A loop proline, with a serine beside it, lies at the centre of this site on the Immunity protein 35 domain-containing protein from Kribbella. Around it are a strand surface, an asparagine-bearing loop and the start of a helix. Every structure here is computed, and every statement about binding is inferred from those models, with nothing measured.

Target sequence: MSVTEARTVLAAWLAQHSVAPDTWTPEALQGWHTSHAEEWIVFTSPGNANRLFLVADSNVFSFAPSELSLAKAVRAAREEGQR

Starting minibinder, 94 residues: PVDFLVRRIDEEELRRFIREFFRAKGLPGEGGTLNAEDMEIIYEGFKEFARKYVDRLAAKYGITLNPSERLQVIDNVLVILFAILLGLTKYRSN

Modelled complex:
């Protein structure tokens, strides 16, 4: 999946999990850092960034790196998505 | 005090740490592929560095952090470390 497609998925997910859903659009995510971990696109906020977001297909997995390693987070995200 | 310290995180110092840590642990360098075992080694090293770095950074500016604030700054350092790592390497599980 492209980073553009992943931004759309993540924006929708953030809107679902926010008290201010109108602020979460793909455009709002343009400044976020992106990288890859296998099939997952990894997003972080450019500001106070204390969570990582894994996006693949229509699935989002959010975690704090002080709680989970990236390897464990990828495994957990895959297991959740296989349900 | 979290935002103040986060704005003062020195990315070049974090990049320098990653290079030295990889050399010391014999991990694949830039352009290399990391597996899950490598990632766990890196994760433990990153956590240790982040804790020490945040304590040093707070001390530099005379700031006392409560445990929640300290963890927030640590998480910011860890996020940046992983962003740098994934820009330099590829991750492949198993």
């Amino acid at each position: 999946m492209s980073v553009t497609e992943a931004r759309t998925v993540l924006a929708a997910w953030l809107a679902q999990h926010s008290v201010a859903p109108d602020t979460w659009t793909p455009e709002a995510l343009q400044g976020w850092h992106t990288s890859h971990a296998e099939e997952w696109i990894v997003f972080t906020s450019p500001g106070n960034a204390n969570r990582l977001f894994l996006v693949a297909d229509s699935n989002v997995f959010s975690f704090a790196p002080s709680e989970l390693s990236l390897a464990k987070a990828v495994r957990a995200a895959r297991e959740e998505g296989q349900r | 005090p979290v935002d103040f310290l986060v704005r003062r995180i020195d990315e070049e110092e974090l990049r320098r740490f990653i290079r030295e840590f990889f050399r010391a642990k014999g991990l694949p360098g830039e352009g290399g592929t990391l597996n899950a075992e490598d990632m766990e080694i890196i994760y433990e090293g990153f956590k240790e560095f982040a804790r020490k770095y945040v304590d040093r950074l707070a001390a530099k500016y005379g700031i006392t952090l409560n445990p929640s604030e300290r963890l927030q700054v640590i998480d910011n350092v860890l996020v940046i470390l992983f962003a740098i790592l994934l820009g330099l390497t590829k991750y492949r599980s198993n």

The binder's fourth helix runs past that pair, target P65 and S66, and across the strands. Its third helix meets target L68 to A71, and its tail loop reaches target E38 and R78. Each candidate makes one edit to the working design, the best binder so far.

S93W, in the tail loop, is predicted to be severely damaging. The serine hydrogen bonds to target E38 and R78, whereas the tryptophan candidate cannot be placed reliably on the target. A bulky ring probably cannot stand in for a small hydroxyl between these charged residues.

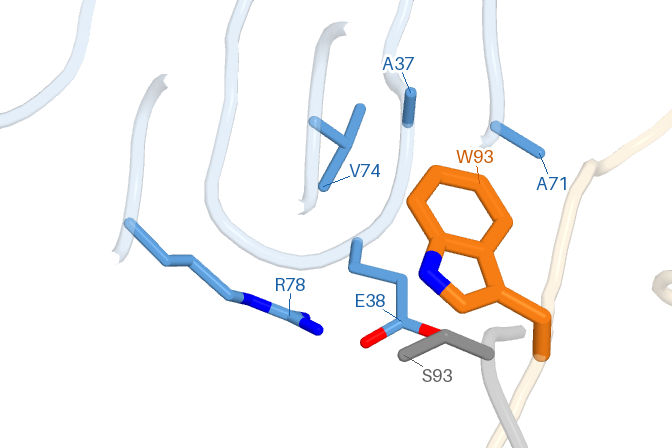
S93W near target E38 and R78, with the old side chain gray, the new one orange and target residues blue. Dashes in these pictures mark polar contacts in a single prediction; only those that persist from model to model count as bonds in the text.

With Y43H, in the third helix, computed binding goes up. Histidine keeps the tyrosine's contacts with target L68 and S69 and its hydrogen bond to the P65 backbone, and also bonds to the L68 backbone. The smaller ring may let the helix settle, since binder E40 now rests against target K72 and binder K47 against target S66. The edit is carried forward.

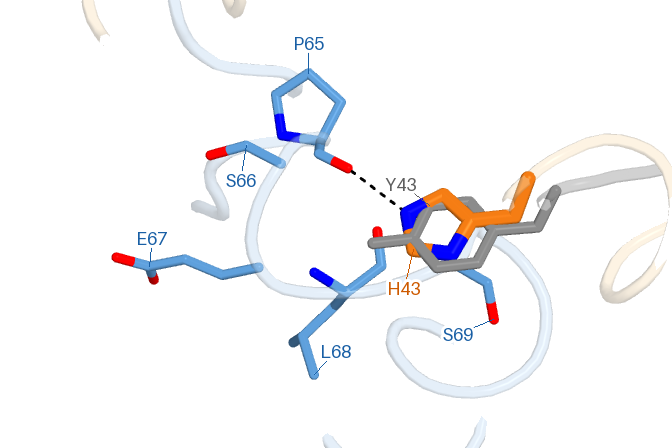
Y43H beside target P65, L68 and S69.

E40V is expected to reduce affinity sharply. The glutamate hydrogen bonds to target S69 and forms a salt bridge with target K72. Valine can do neither, which may be why no dependable complex emerges.

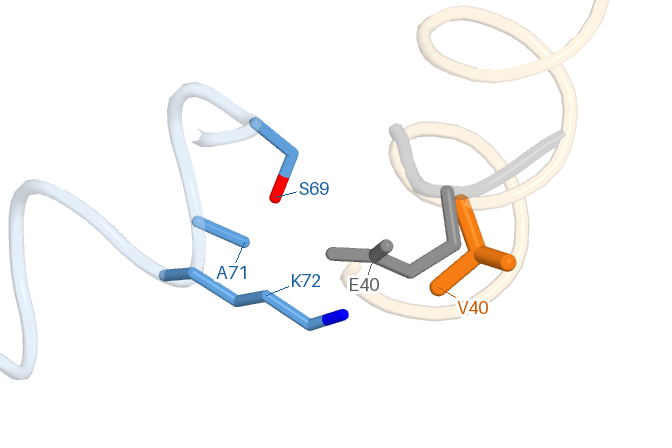
E40V, laid onto the earlier design's pose, with target S69, A71 and K72.

R92P makes predicted affinity fall steeply. The arginine only grazes target E38, so its contacts do not explain why the binder's placement becomes uncertain. Proline may restrict the tail backbone and displace the neighbouring binder S93.

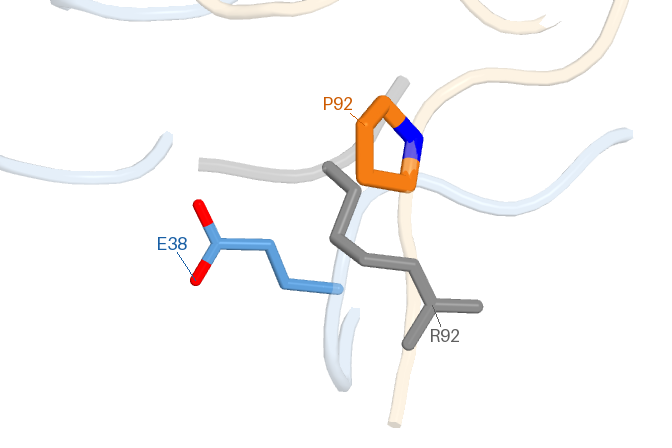
R92P next to target E38.

D75A, in the fourth helix, is predicted to be very harmful. The aspartate lies against target N50, P65 and S66, hydrogen bonding to the backbone and side chain of S66. Alanine offers no polar group, and the model finds no convincing arrangement with it.

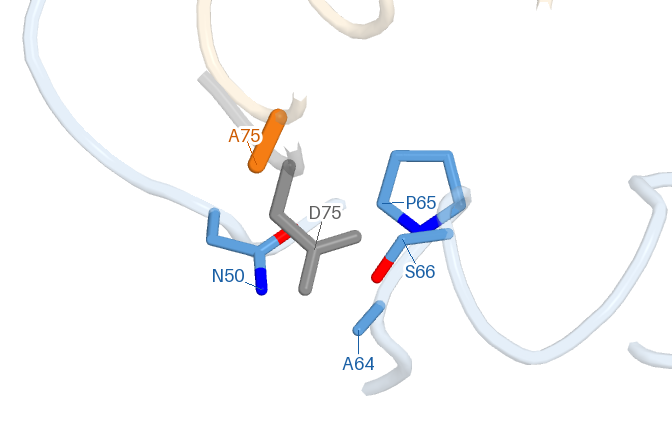
D75A among target N50, P65 and S66.

Computed binding goes down with L86F. Leucine touches target S35, V42 and L70, while phenylalanine trades L70 for T44. Binder E40 also loses its hydrogen bond to target S69, and binder D3 its bond to target N48, suggesting that the larger ring shifts the whole binder.

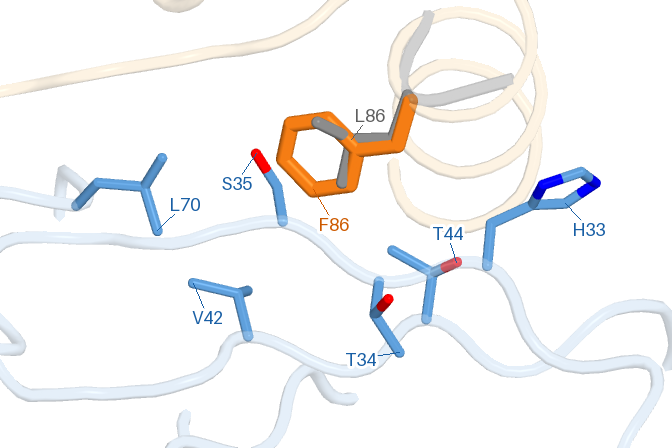
L86F, with the old binder laid onto the new pose, near target S35, V42, T44 and L70.

E40Y is predicted to be highly damaging. The glutamate's links to target S69 and K72 give way to a complex too uncertain to interpret. Tyrosine has a hydroxyl but, like valine, no charge, so an acid facing the lysine seems important.

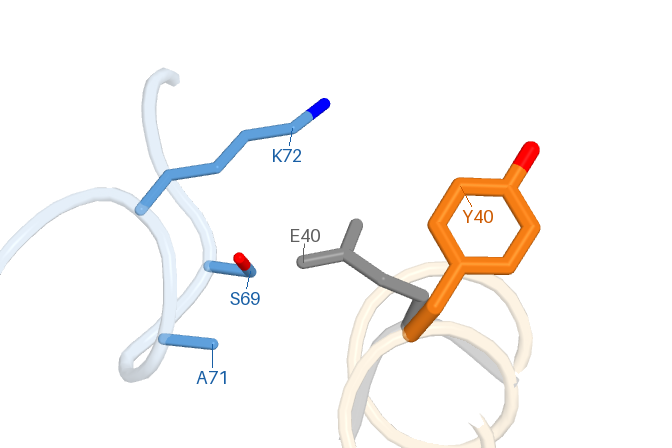
E40Y, laid onto the earlier design's pose, beside target S69 and K72.

A83R is expected to enhance affinity. Alanine scarcely reaches target T44, whereas arginine lies along target H33 and hydrogen bonds to T44 and the S45 backbone. Its length apparently engages unused strand surface, outweighing a lost contact between binder V79 and target L52. R83 joins H43 in the working design.

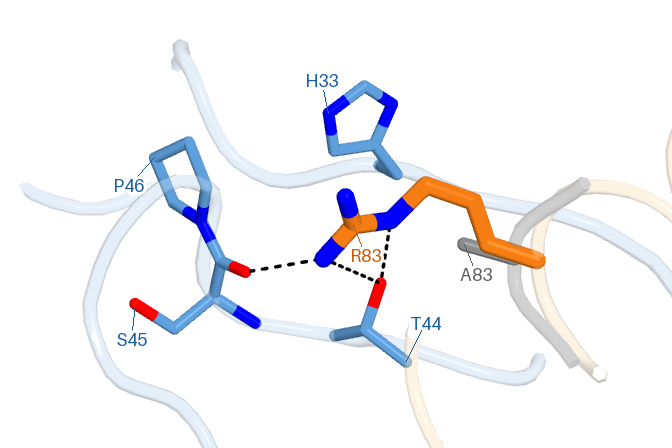
A83R with target H33, T44 and S45.

Predicted affinity falls with D75P. Proline touches only target N50, giving up the aspartate's contact with P65 and its hydrogen bonds to S66. That loss is the likely cost, though the contacts do not clearly explain why it is milder than with alanine.

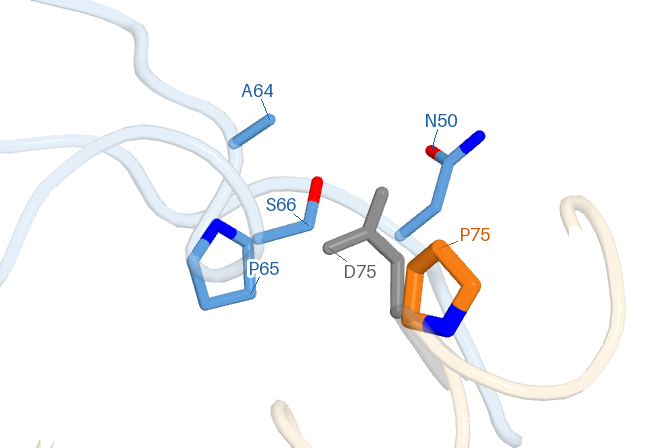
D75P facing target N50, P65 and S66.

For F82I, predicted affinity rises. Phenylalanine leans on target P65, while isoleucine meets target L52, as binder V79 now does again. The branched aliphatic side chain may fit the strand better, enough to offset the loss of binder H43's hydrogen bonds to the target backbone. The working design now carries H43, I82 and R83.

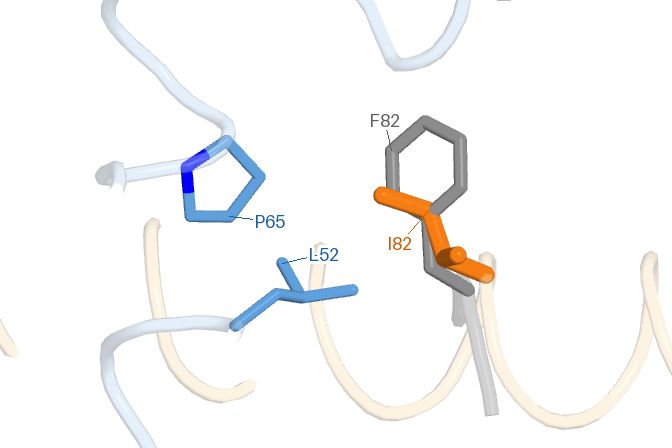
F82I with target L52 and P65.

L71I is predicted to be harmless, with no clear gain. Either side chain only brushes target S66, so the change in branching probably matters little at this edge. The working design keeps leucine.

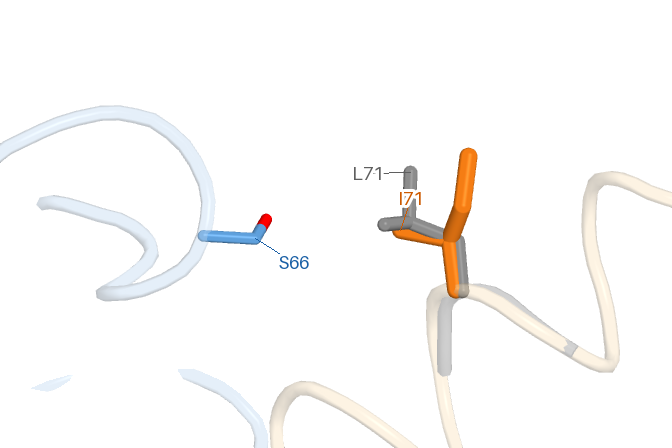
L71I near target S66.

R83F leaves computed binding about level. The arginine's hydrogen bonds to target T44 and S45 disappear, but the ring spreads over target H33 to S35, V42 to T44, and L52. Broad nonpolar contact seems to compensate for the polar bonds. Arginine stays.

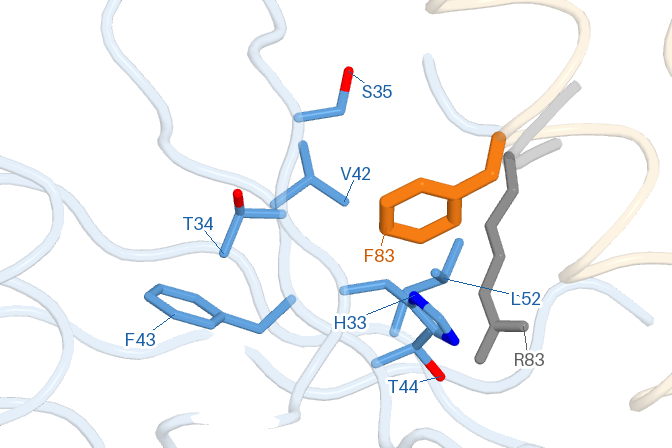
R83F over target H33, S35, V42, T44 and L52.

L78W is predicted to be harmful. Tryptophan touches target P65 and S66 as leucine does, but binder D75 loses its contact with P65 and its bond to the S66 backbone, and binder K47 leaves S66. The extra bulk may push these neighbours off the loop.

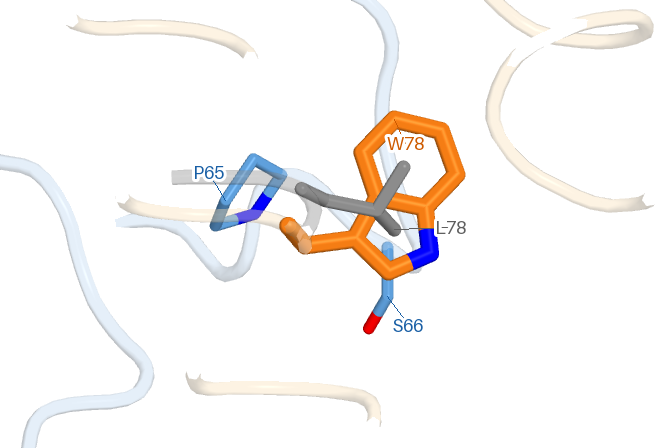
L78W against target P65 and S66.

With D75F, computed binding goes down a long way. The ring touches target N50 and S66 but cannot supply the aspartate's hydrogen bonds, and binder R83 loses its bond to target T44. Filling this space appears to be no substitute for polar pairing.

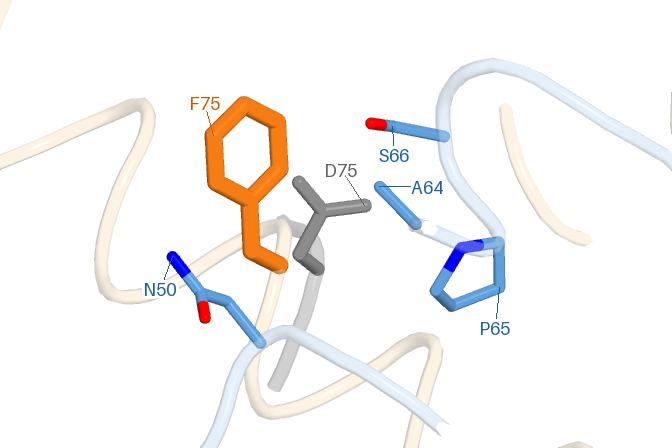
D75F beside target N50, P65 and S66.

D3T, in the first helix, is predicted to be tolerated, changing little. In the working design the aspartate makes only glancing contact with target N48, and threonine does the same. The edit is not kept.

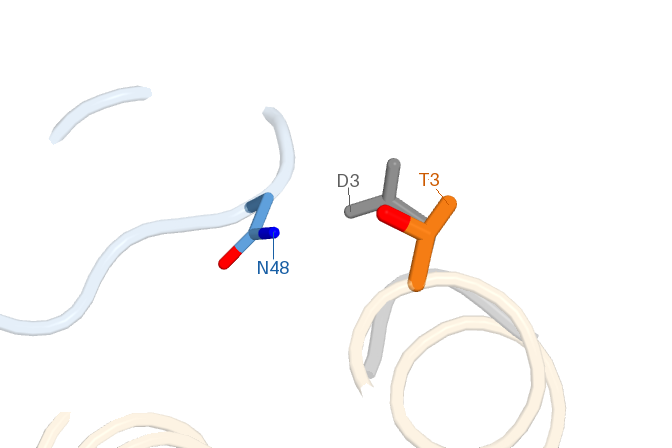
D3T near target N48.

Predicted affinity holds steady with D75N. Asparagine preserves the contacts with target N50 and P65 and the hydrogen bonds to the S66 backbone and side chain. Set against alanine, proline and phenylalanine, this suggests that the position depends on shape and hydrogen bonding more than on charge. Aspartate remains.

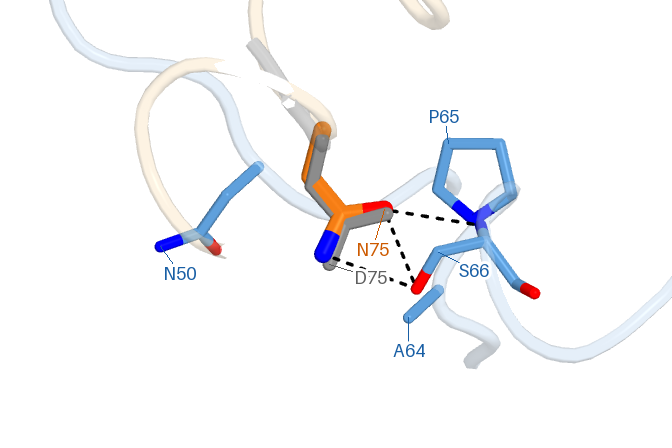
D75N with target N50, P65 and S66.

Q72L is expected to leave affinity much the same. Glutamine hardly meets target N50, and leucine rests against it more fully, but a nonpolar contact with this polar loop residue seems to add little. Glutamine is retained.

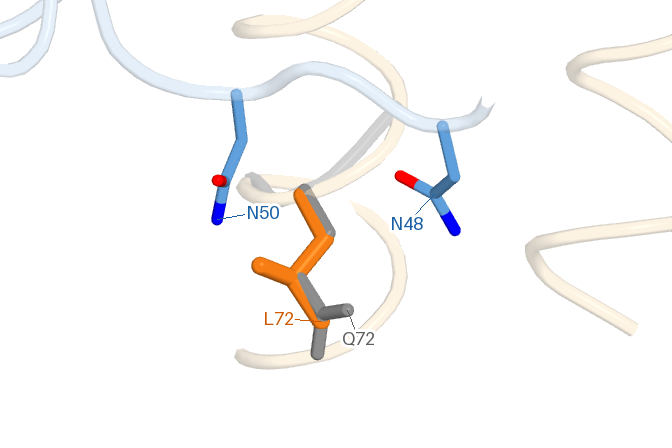
Q72L alongside target N48 and N50.

L78Y is expected to reduce affinity greatly. Leucine spans target P65 and S66, whereas tyrosine keeps only P65. Binder K47 also parts from target S66, and binder V79 from target L52. An aromatic ring again seems to fit poorly, though the contacts leave it unclear why tyrosine costs more than tryptophan.

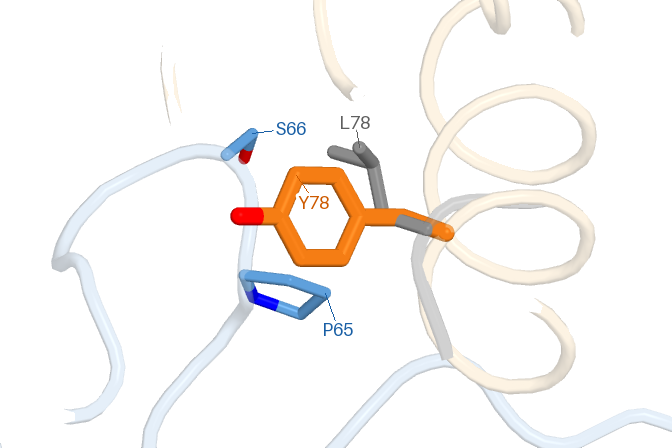
L78Y next to target P65 and S66.

N76L is predicted to be damaging. Asparagine hydrogen bonds to target N48 and the A49 backbone. Leucine lies against target N48, A49 and N50 without such bonds, and binder R83 loses its own to target T44 and S45. The amide may therefore help hold the helix in register.

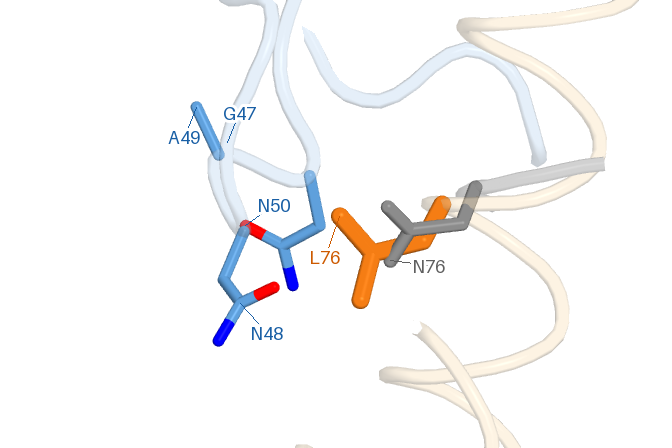
N76L along target N48, A49 and N50.

The best design overall combines Y43H, F82I and A83R. Its computed binding is far better than that of the start, and its interface is predicted with confidence.

Final sequence: PVDFLVRRIDEEELRRFIREFFRAKGLPGEGGTLNAEDMEIIHEGFKEFARKYVDRLAAKYGITLNPSERLQVIDNVLVILIRILLGLTKYRSN

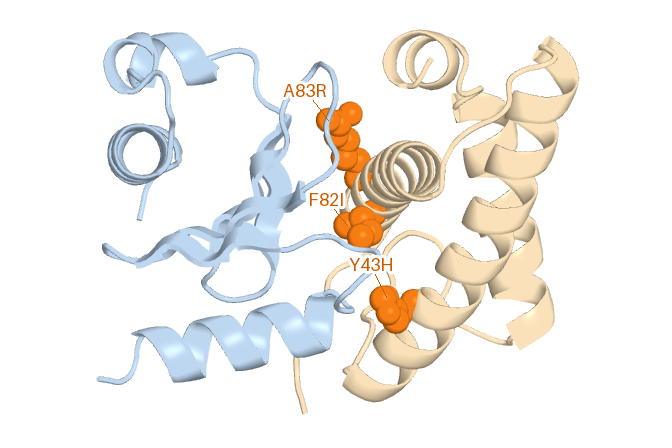
The final complex, with the target pale blue, the binder pale orange and the side chains from Y43H, F82I and A83R as orange spheres.

The predictions favor a binder whose fourth helix combines short polar side chains with moderately sized aliphatic ones. Position 75 needs aspartate or asparagine to hydrogen bond with target S66, and position 76 does better with asparagine than leucine against target N48 and A49. Leucine at 78 and 86 and isoleucine at 82 each outrank the aromatics compared with them, and flank the widely contacting binder V79, which is untested. Position 83 is where bulk is welcome: arginine and phenylalanine serve about equally over target H33 and T44.

Outside that helix, the models favor glutamate at binder position 40 facing target S69 and K72, histidine over tyrosine at 43, and serine at 93 between target E38 and R78. Binder positions 3, 71 and 72 look permissive, each on the evidence of a single edit. The changes to avoid are nonpolar replacements at 75 or 76, loss of the acid at 40, aromatic rings at 78, 82 or 86, proline at 92 and tryptophan at 93.